The starting design was a nanobody, a small single-domain antibody fragment of 116 residues, posed against the stage V sporulation protein G from Methanobrevibacter sp. Both sequences are given here, and residues are numbered in order along each chain, not by an antibody numbering scheme.

Target sequence: MKKPEKKTESVVKSIEVTRAKQFDNGGVVFDVVINDVTIYGCRVIEYKGGDFVSFPSRKGSDDKYYNHVYVKLTDEDSKEIISQVEKKLEE

Starting nanobody sequence: QVQLVESGGGLVQPRGSLRLSCAASGFTGRLIKMSWYRQAPGKEREMVSTILVMSGITNYSDSVKGRFTISRDNAKNTVYLHMNSLKPEDTAVYYCNALVKGRRPWGQGTQVTVSS

In silico complex, binder last:
Amino acid sequence: MKKPEKKTESVVKSIEVTRAKQFDNGGVVFDVVINDVTIYGCRVIEYKGGDFVSFPSRKGSDDKYYNHVYVKLTDEDSKEIISQVEKKLEE
Amino acid sequence: QVQLVESGGGLVQPRGSLRLSCAASGFTGRLIKMSWYRQAPGKEREMVSTILVMSGITNYSDSVKGRFTISRDNAKNTVYLHMNSLKPEDTAVYYCNALVKGRRPWGQGTQVTVSS
Repeated sequence: MKKPEKKTESVVKSIEVTRAKQFDNGGVVFDVVINDVTIYGCRVIEYKGGDFVSFPSRKGSDDKYYNHVYVKLTDEDSKEIISQVEKKLEE
Repeated sequence: QVQLVESGGGLVQPRGSLRLSCAASGFTGRLIKMSWYRQAPGKEREMVSTILVMSGITNYSDSVKGRFTISRDNAKNTVYLHMNSLKPEDTAVYYCNALVKGRRPWGQGTQVTVSS
């Protein structure tokens, strides 16, 4: 039996959101330390009714977006980051 | 401007139930946090329940824990307070408060009266 006890292994060992801001247009940006790597300029984006972490990216000459950095997040990792963003916005 | 409209208050007997709603409008983007407070005559306003809207994490005061449930409908920018096992001590004006775009607006309140 393959499934139940097996947990999806996360590469994330630590998460600390260090700054967060909501702009006048409602957009949310934040900085986060993941596994001792500081990532500036992350965003929380809405897609199909859900909220997701978006890592810094650039728009290429082909109009496609290319990440500068990417960390594979489990759903639990994403929820923890977003909750820390929400708490930081309260300060 | 951001507007919060509470509804669902009323007169109810002890051990009854009510559902309050708070609808938020007049902004773009997400609510960050939504909270229910209440104020009984002669008392200070007190926190009842909160929800972090994007993550869904909730908190409750000890006096309502186990009896009240906060929930959200993000598509409608609305939160609900499901109140069960109501007691006379729950009688108060219930206010919603939001955190959005750095502001903390309040609604006008809805009266809940629990009496035998």

Nobody made or tested any of these binders; every structure, and every statement about binding, comes from computation.

The nanobody sat across two neighboring features of the target: a helix near the end of the chain, running through K79, I82, S83, E86, L89 and E90, and a strand-and-loop region that included Q22, D24 and D51. This surface was mixed. It offered greasy spots such as I82 and L89, but also many acidic groups.

All three binding loops (CDRs) took part. In CDR1, R30 formed a salt bridge with the target's D51 and a hydrogen bond from its backbone to Q22, I32 packed against E86 and L89, and K33 paired with E90. CDR2 lay along the helix: L52, V53, M54 and S55 all gathered around E86, S55 also touched I82 and S83, and I57 rested on K79. In CDR3, L99 packed against E90, K101 lay against D24, and the side chain of R104 hydrogen-bonded to the backbone of E90.

Each mutant below was compared with the best design up to that point, called the baseline.

### S55L

This replacement put a large, greasy leucine in place of a small, polar serine in CDR2. S55 packed against the target's I82 and S83 and hydrogen-bonded to E86 through both its backbone and its side chain.

Of the two, the baseline and the S55L mutant, the predicted better binder of the target was the baseline, by a wide margin, so the starting design stayed in place. L55 still packed on I82 and S83 and kept the backbone bond, but the side-chain bond was gone. Nearby, I32 lost its contact with E86, and V53 lost its backbone bond there. Leucine was probably too bulky for this spot.

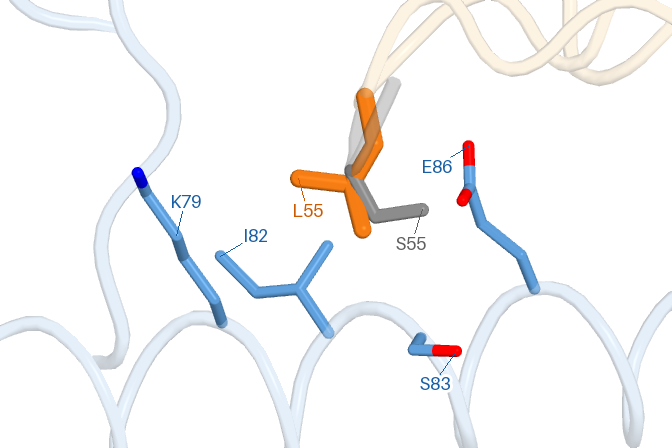
S55L, with the old side chain in gray, the new one in orange and the target's K79, I82, S83 and E86 in blue. These views use one predicted model apiece and draw its polar contacts as dashes; the description keeps to bonds found in a majority of the models.

### V53M

Next door in CDR2, V53 gave way to methionine, which is longer and more flexible but still nonpolar. V53's listed contact was a backbone hydrogen bond to the target's E86.

The V53M mutant's engagement with the target likely intensified, and it became the new baseline. M53 made the same backbone bond to E86 and no new side-chain contact, so the contacts do not explain the predicted gain.

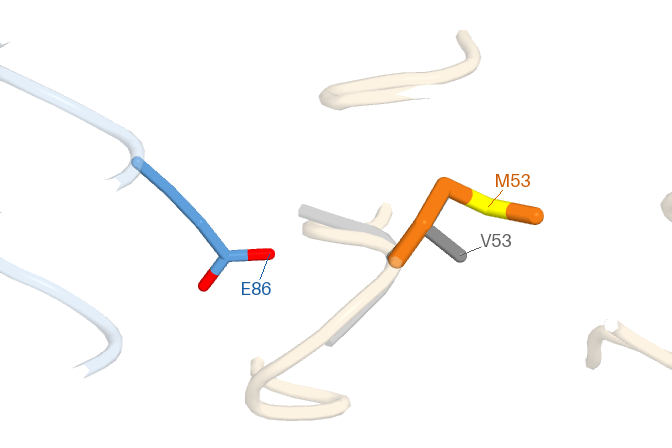
V53M beside the target's E86.

### T28Y+R30H

Two CDR1 residues changed together. T28, which packed on the target's D24, became a large aromatic tyrosine. R30, which held D51 in a salt bridge, touched G26 and made a backbone bond to Q22, became histidine.

T28Y+R30H was predicted to leave the nanobody a weaker binder, and the V53M design remained the baseline. Y28 only grazed N25 and G26. H30 was busier: it kept the backbone bond to Q22, added one to G26, packed on V28, and reached D51 and the backbone of V44 with hydrogen bonds. Histidine is mostly uncharged at neutral pH, so a weaker attraction to D51 may have contributed, though the pair cannot be separated.

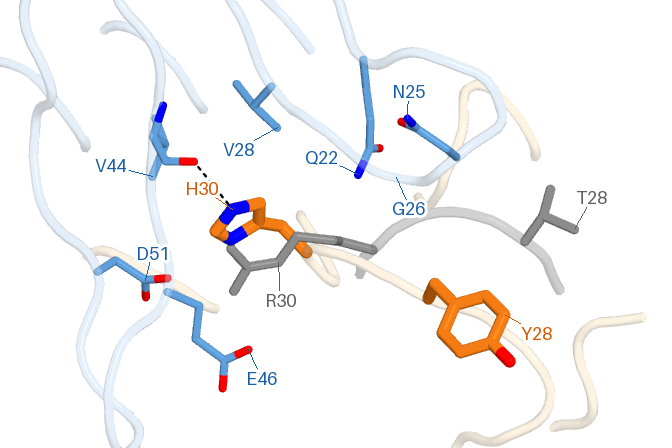
T28Y and R30H near the target's Q22, N25, G26, V28, V44, E46 and D51.

### S55G

Here S55 was replaced by glycine, which has no side chain beyond a hydrogen. The serine still packed on I82 and S83 and bonded to E86 through backbone and side chain.

Now, when it came to S55G, binding to the target was predicted to get far worse, and the baseline did not change. No reliable placement emerged for the mutant, so there were no new contacts to read. Glycine offers nothing to pack against I82 and S83, which is a likely part of the problem.

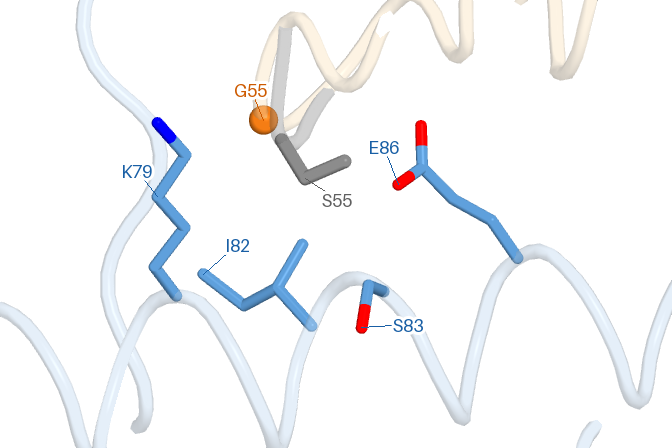
S55G, laid onto the earlier design's pose, with the target's K79, I82, S83 and E86.

### K33M

In CDR1, the positively charged K33 was exchanged for methionine, similar in length but neutral. K33 had formed a salt bridge with E90, near the end of the target's helix.

The binder with K33M was expected to bind the target less avidly than the baseline, which was kept. M33 still lay against E90, but without a charge it could no longer pair with that acid, a plausible reason for the loss. Around it, I32 and K101 picked up contacts with Q22, while G29 lost its backbone bond to D24 and S55 its contact with I82.

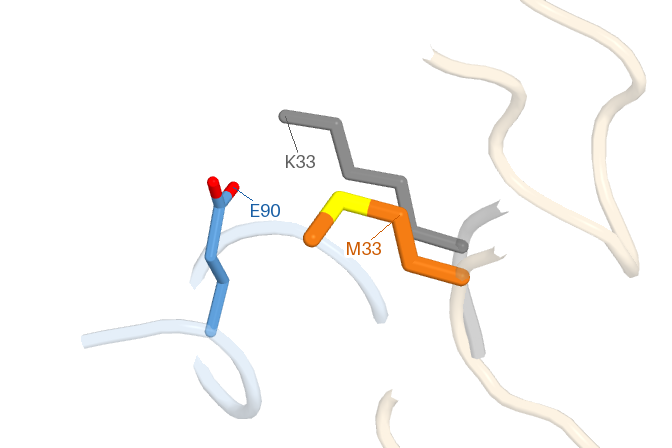
K33M beside the target's E90.

### I57T

At the far end of CDR2, I57 packed against the target's K79, presumably along the greasy part of the lysine chain. Threonine is smaller and more polar.

After I57T, the nanobody likely bound much more loosely, and the baseline stood. T57 made no lasting contact with the target. I32 and K101 gained contacts around Q22 and D24, but I32 let go of E86. The likely reason is that threonine offered too little nonpolar surface to replace isoleucine's packing.

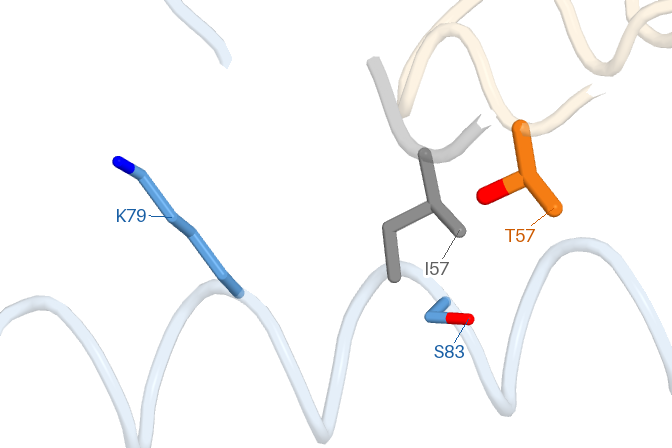
I57T near the target's K79 and S83.

### G29R+L52P

This mutant joined a CDR1 replacement to a CDR2 one. G29 made a backbone-to-backbone hydrogen bond with the target's D24; arginine added a long, positive side chain. L52 packed on S83 and E86; proline is smaller and more rigid.

Of the two, the baseline and the G29R+L52P mutant, the predicted better binder of the target was neither, and the baseline was retained. R29 made only glancing contact with Q22, N25 and G26, and P52 kept E86 but not S83. M53 lost its backbone bond to E86, while K101 gained one to Q22. Gains and losses may have offset each other, but the two replacements cannot be judged separately.

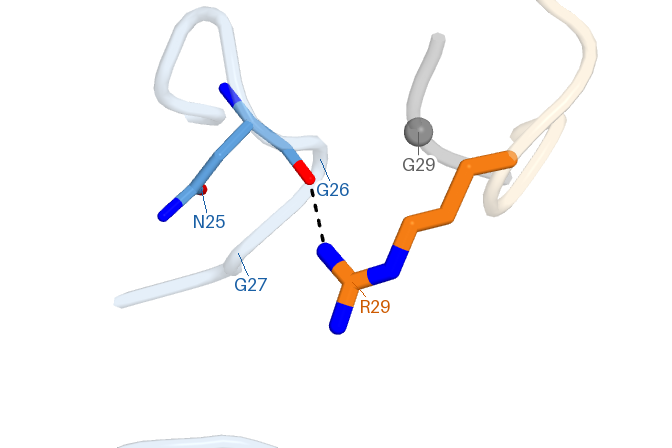
G29R near the target's N25, G26 and G27, with the old binder laid onto the new pose.

### K33R

K33 was tested again, this time with arginine, which keeps the positive charge on a larger head group. The lysine's partner was still E90.

The K33R mutant's engagement with the target likely faded, and the baseline remained. R33 kept the salt bridge to E90, and L99 even gained contact with L89, yet G29's backbone bond to D24 and S55's contact with I82 were lost. Charge alone was evidently not enough here; arginine's extra bulk may have disturbed its surroundings.

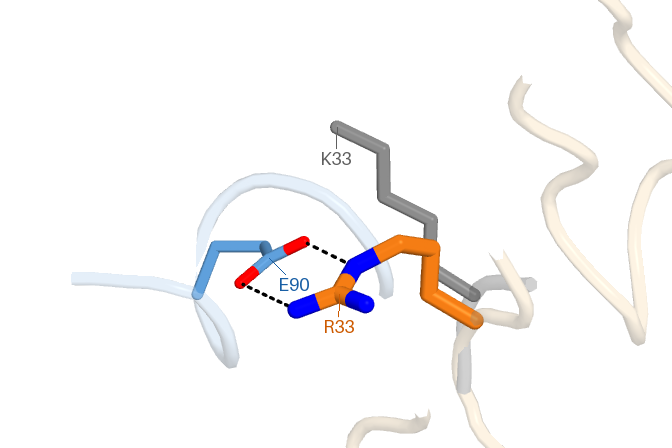
K33R beside the target's E90.

### S55G+L99P

Glycine returned at position 55, now accompanied by a CDR3 replacement. S55 had its usual contacts with I82, S83 and E86. L99 packed on E90; proline is smaller and stiffer.

S55G+L99P was predicted to leave the nanobody a much weaker binder, so the baseline was unchanged. Neither new residue could be placed with confidence. S55G alone had already been predicted to cause a large loss, so this result says little about L99P.

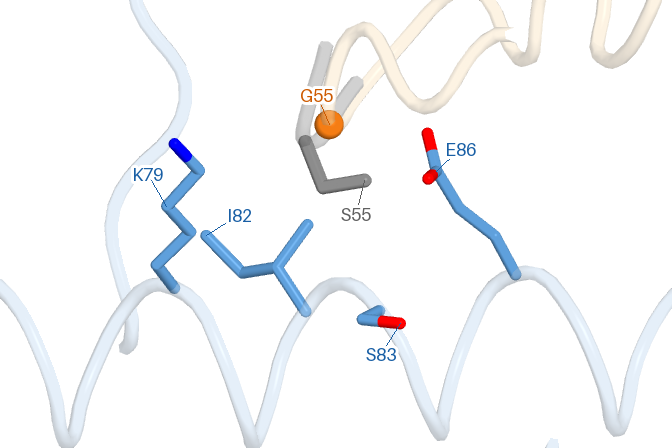
S55G, from the S55G+L99P mutant, with the target's K79, I82, S83 and E86.

### K101V

In CDR3, K101 packed on the target's Q22 and formed a salt bridge with D24. Valine is shorter, nonpolar and uncharged.

Now, when it came to K101V, binding to the target was predicted to stay about where it was, and the baseline was kept. V101 gave up the salt bridge but still packed on Q22 and gained a backbone hydrogen bond to it. That new bond may have made up for the lost charge pairing.

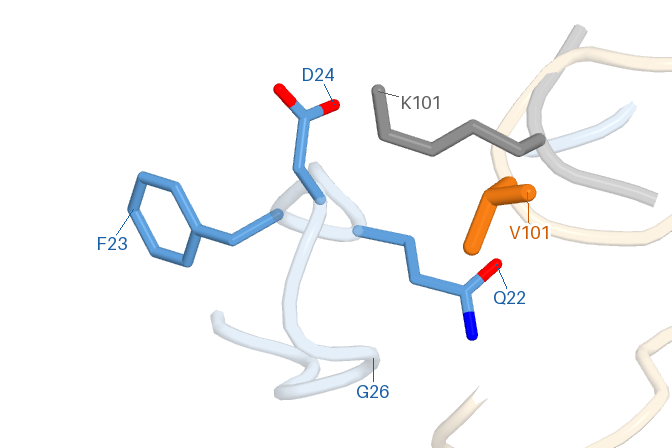
K101V near the target's Q22, F23, D24 and G26.

### S55E

Position 55 came up once more, with glutamate: longer than serine and negatively charged. The baseline's S55 packed on I82 and S83 and bonded twice to E86.

The binder with S55E was expected to bind the target far less avidly than the baseline, which held its place. No dependable pose was found for E55. A second acid placed next to the target's E86 would be expected to repel it, and the added size may also have hurt.

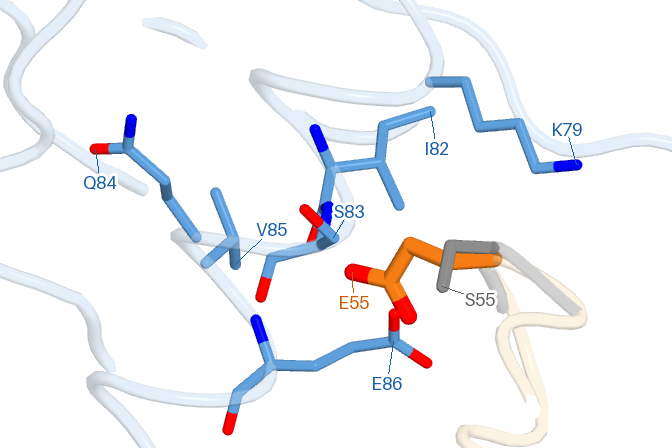
S55E, laid onto the earlier design's pose, with the target's K79, I82, S83, Q84, V85 and E86.

### G29E

G29, whose backbone bonded to that of D24, was replaced by glutamate. This brought a negative charge close to an acidic target residue.

After G29E, the nanobody likely bound about as before, and the baseline carried on. E29 packed on D24 despite the like charges. Meanwhile, T28 formed a hydrogen bond to the backbone of D24, and K101 formed one from its own backbone to Q22. These additions may have balanced the repulsion.

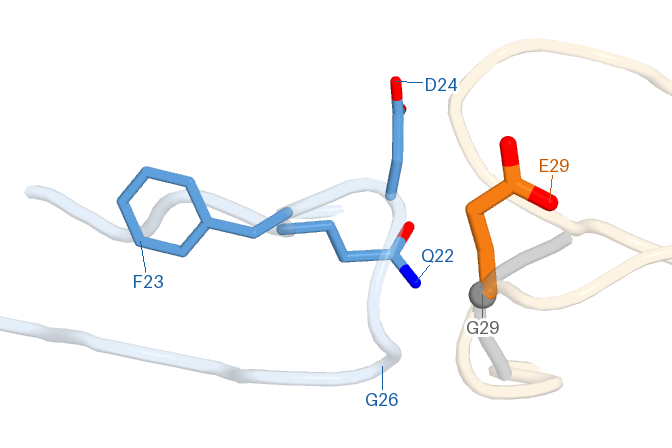
G29E near the target's Q22, F23, D24 and G26.

### L52Q+R103Q

Two loops changed at once. In CDR2, L52 packed on the target's S83 and E86; glutamine is of similar size but polar. In CDR3, R103 made no lasting contact with the target, and its replacement by glutamine removed a positive charge.

Of the two, the baseline and the L52Q+R103Q mutant, the predicted better binder of the target was the mutant, which became the new baseline, now carrying V53M, L52Q and R103Q. Q52 hydrogen-bonded to both S83 and E86 while still packing on E86. Q103, like R103, touched nothing steadily. The new polar contacts at 52 offer a plausible reason, but the replacements were not tested apart.

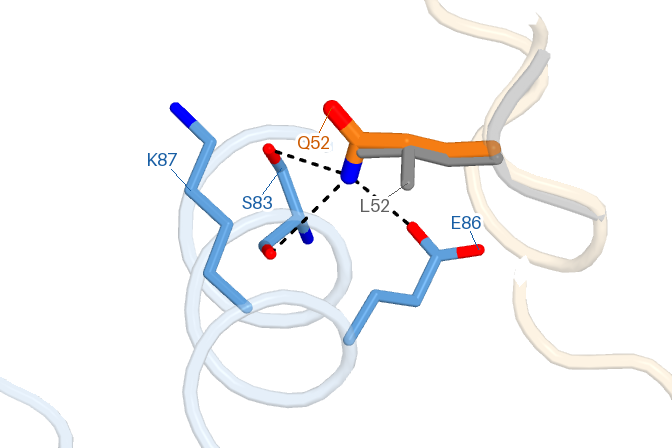
L52Q, from the L52Q+R103Q mutant, near the target's S83, E86 and K87.

### M54N

M54 sat in the middle of CDR2, packing its long, nonpolar side chain on the target's D51, I82 and E86, with a backbone bond to E86. Asparagine is shorter and polar.

The M54N mutant's engagement with the target likely faded sharply, and the baseline was not replaced. The mutant had no trustworthy pose. Asparagine probably could not supply the nonpolar packing that methionine gave.

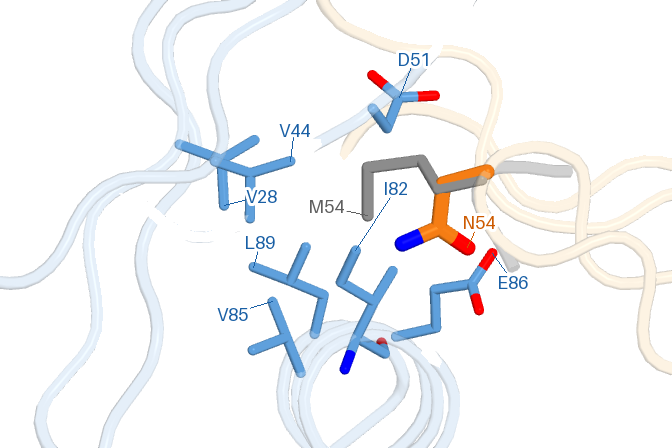
M54N, laid onto the earlier design's pose, with the target's V28, V44, D51, I82, V85, E86 and L89.

### T28H+M54R

This mutant paired a CDR1 replacement with another at position 54. T28 made only light contact with D24. M54 packed on D51, I82 and E86, and arginine would bring a positive charge near two acids.

T28H+M54R was predicted to leave the nanobody a much weaker binder, and the baseline stayed. Neither H28 nor R54 could be placed reliably. On this evidence alone, the loss could not be assigned to either one.

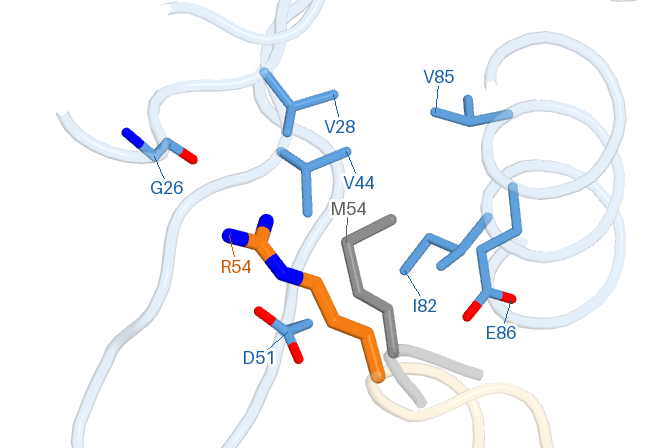
M54R, from the T28H+M54R mutant, laid onto the earlier design's pose, with the target's G26, V28, V44, D51, I82, V85 and E86.

### M54R

The arginine was then tried alone, with T28 left as it was. The residue it replaced had the same contacts with D51, I82 and E86.

Now, when it came to M54R, binding to the target was predicted to get far worse, and the baseline was untouched. Again no firm pose appeared. M54R was therefore enough by itself for a large predicted loss, whatever T28H added. Having acids nearby did not rescue it; a charged group is probably a poor substitute for methionine's nonpolar packing.

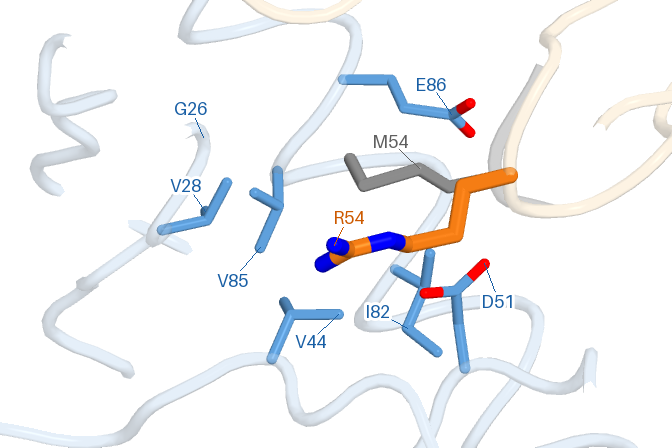
M54R, laid onto the earlier design's pose, with the target's G26, V28, V44, D51, I82, V85 and E86.

### L99V

In CDR3, L99 packed on the target's E90. Valine is also nonpolar but slightly smaller.

The binder with L99V was expected to bind the target more avidly than the baseline, and it took over that role. V99 still packed on E90, K33 now packed there too, and K101 packed on Q22. The smaller side chain may have left K33 more room beside E90.

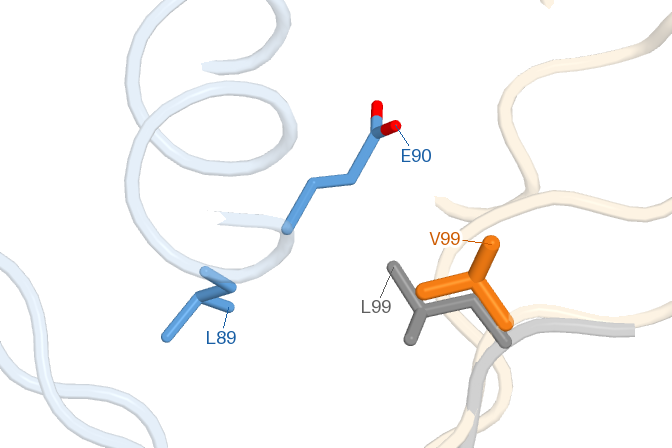
L99V near the target's L89 and E90.

### S55A

Alanine at position 55 kept a small side chain but removed serine's hydroxyl group. S55 still packed on I82 and S83 and hydrogen-bonded to E86 through both backbone and side chain.

After S55A, the nanobody likely bound about as before, so the baseline was kept. A55 lost the side-chain bond but held the packing and the backbone bond, and Q52 now packed on S83. The retained contacts probably mattered more than the missing hydroxyl.

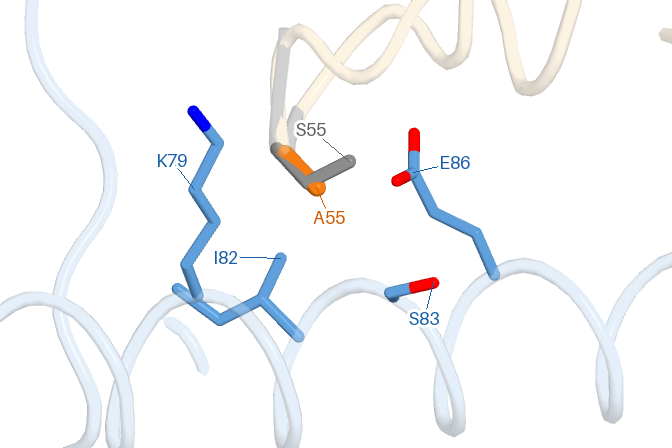
S55A near the target's K79, I82, S83 and E86.

### S55N

Asparagine, polar like serine but larger, was placed at the same position, against the same I82, S83 and E86.

Of the two, the baseline and the S55N mutant, the predicted better binder of the target was the baseline, by a wide margin, and it was kept. N55 did hydrogen-bond to E86 through its side chain, but it lost the backbone bond and the contact with S83, and K33 no longer packed on E90. The extra size was the likely trouble.

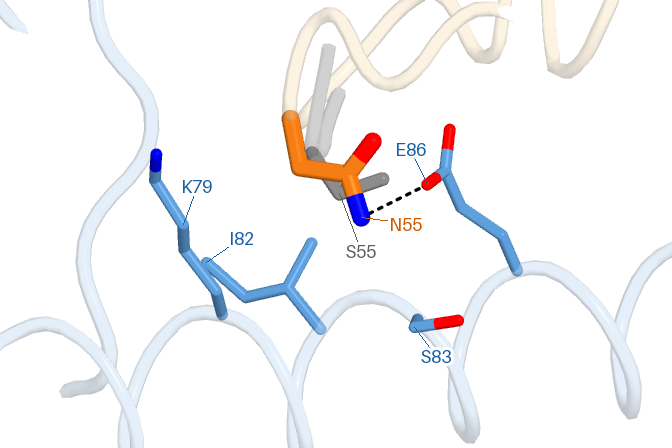
S55N near the target's K79, I82, S83 and E86.

### The design that came out ahead

The last baseline was the best design overall. It carried L52Q, V53M, L99V and R103Q, and was predicted to bind far better than the starting nanobody.

Final nanobody sequence: QVQLVESGGGLVQPRGSLRLSCAASGFTGRLIKMSWYRQAPGKEREMVSTIQMMSGITNYSDSVKGRFTISRDNAKNTVYLHMNSLKPEDTAVYYCNAVVKGQRPWGQGTQVTVSS

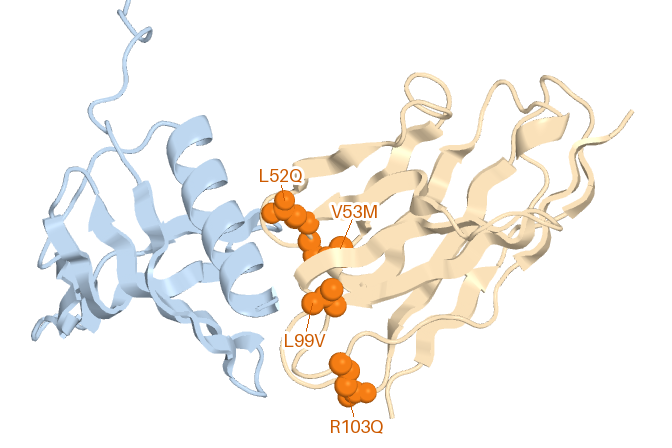
The whole final complex, with the target in pale blue, the binder in pale orange and the side chains that differ from the start as orange spheres.

### What this target seems to want

The predictions favored a CDR2 fitted closely to the target's helix. Position 55 needed a small side chain, but not an absent one: serine and alanine were predicted to do about equally well, while glycine, leucine, asparagine and glutamate all brought large losses. Position 54 favored methionine, nonpolar and long, over asparagine or arginine. Position 57 favored isoleucine over threonine, in keeping with its packing on K79.

At 52, glutamine could bond to S83 and E86, but its gain came together with R103Q, so the credit remains shared. Methionine was favored over valine at 53 for reasons the contacts do not show.

The acidic groups called for well-placed positive charge. Lysine at 33, facing E90, was favored over both methionine and arginine, so charge mattered alongside fit. Arginine at 30 paired with D51, but its replacement was tested only alongside T28Y, so its importance is less certain. At 99, valine was favored over leucine; proline was never tested alone. I32 and R104 also made contacts in the final design, but neither was varied.

The rim was more forgiving. G29E and K101V were each predicted to change little, even though one added a like charge near D24 and the other removed a salt bridge.

The predictions advise against bulk or negative charge at 55, polar or charged groups at 54, and any trimming of the nonpolar side chain at 57. They also caution against assuming that a positive charge will help wherever an acid is near: M54R had acids close by and was still predicted to bind far worse.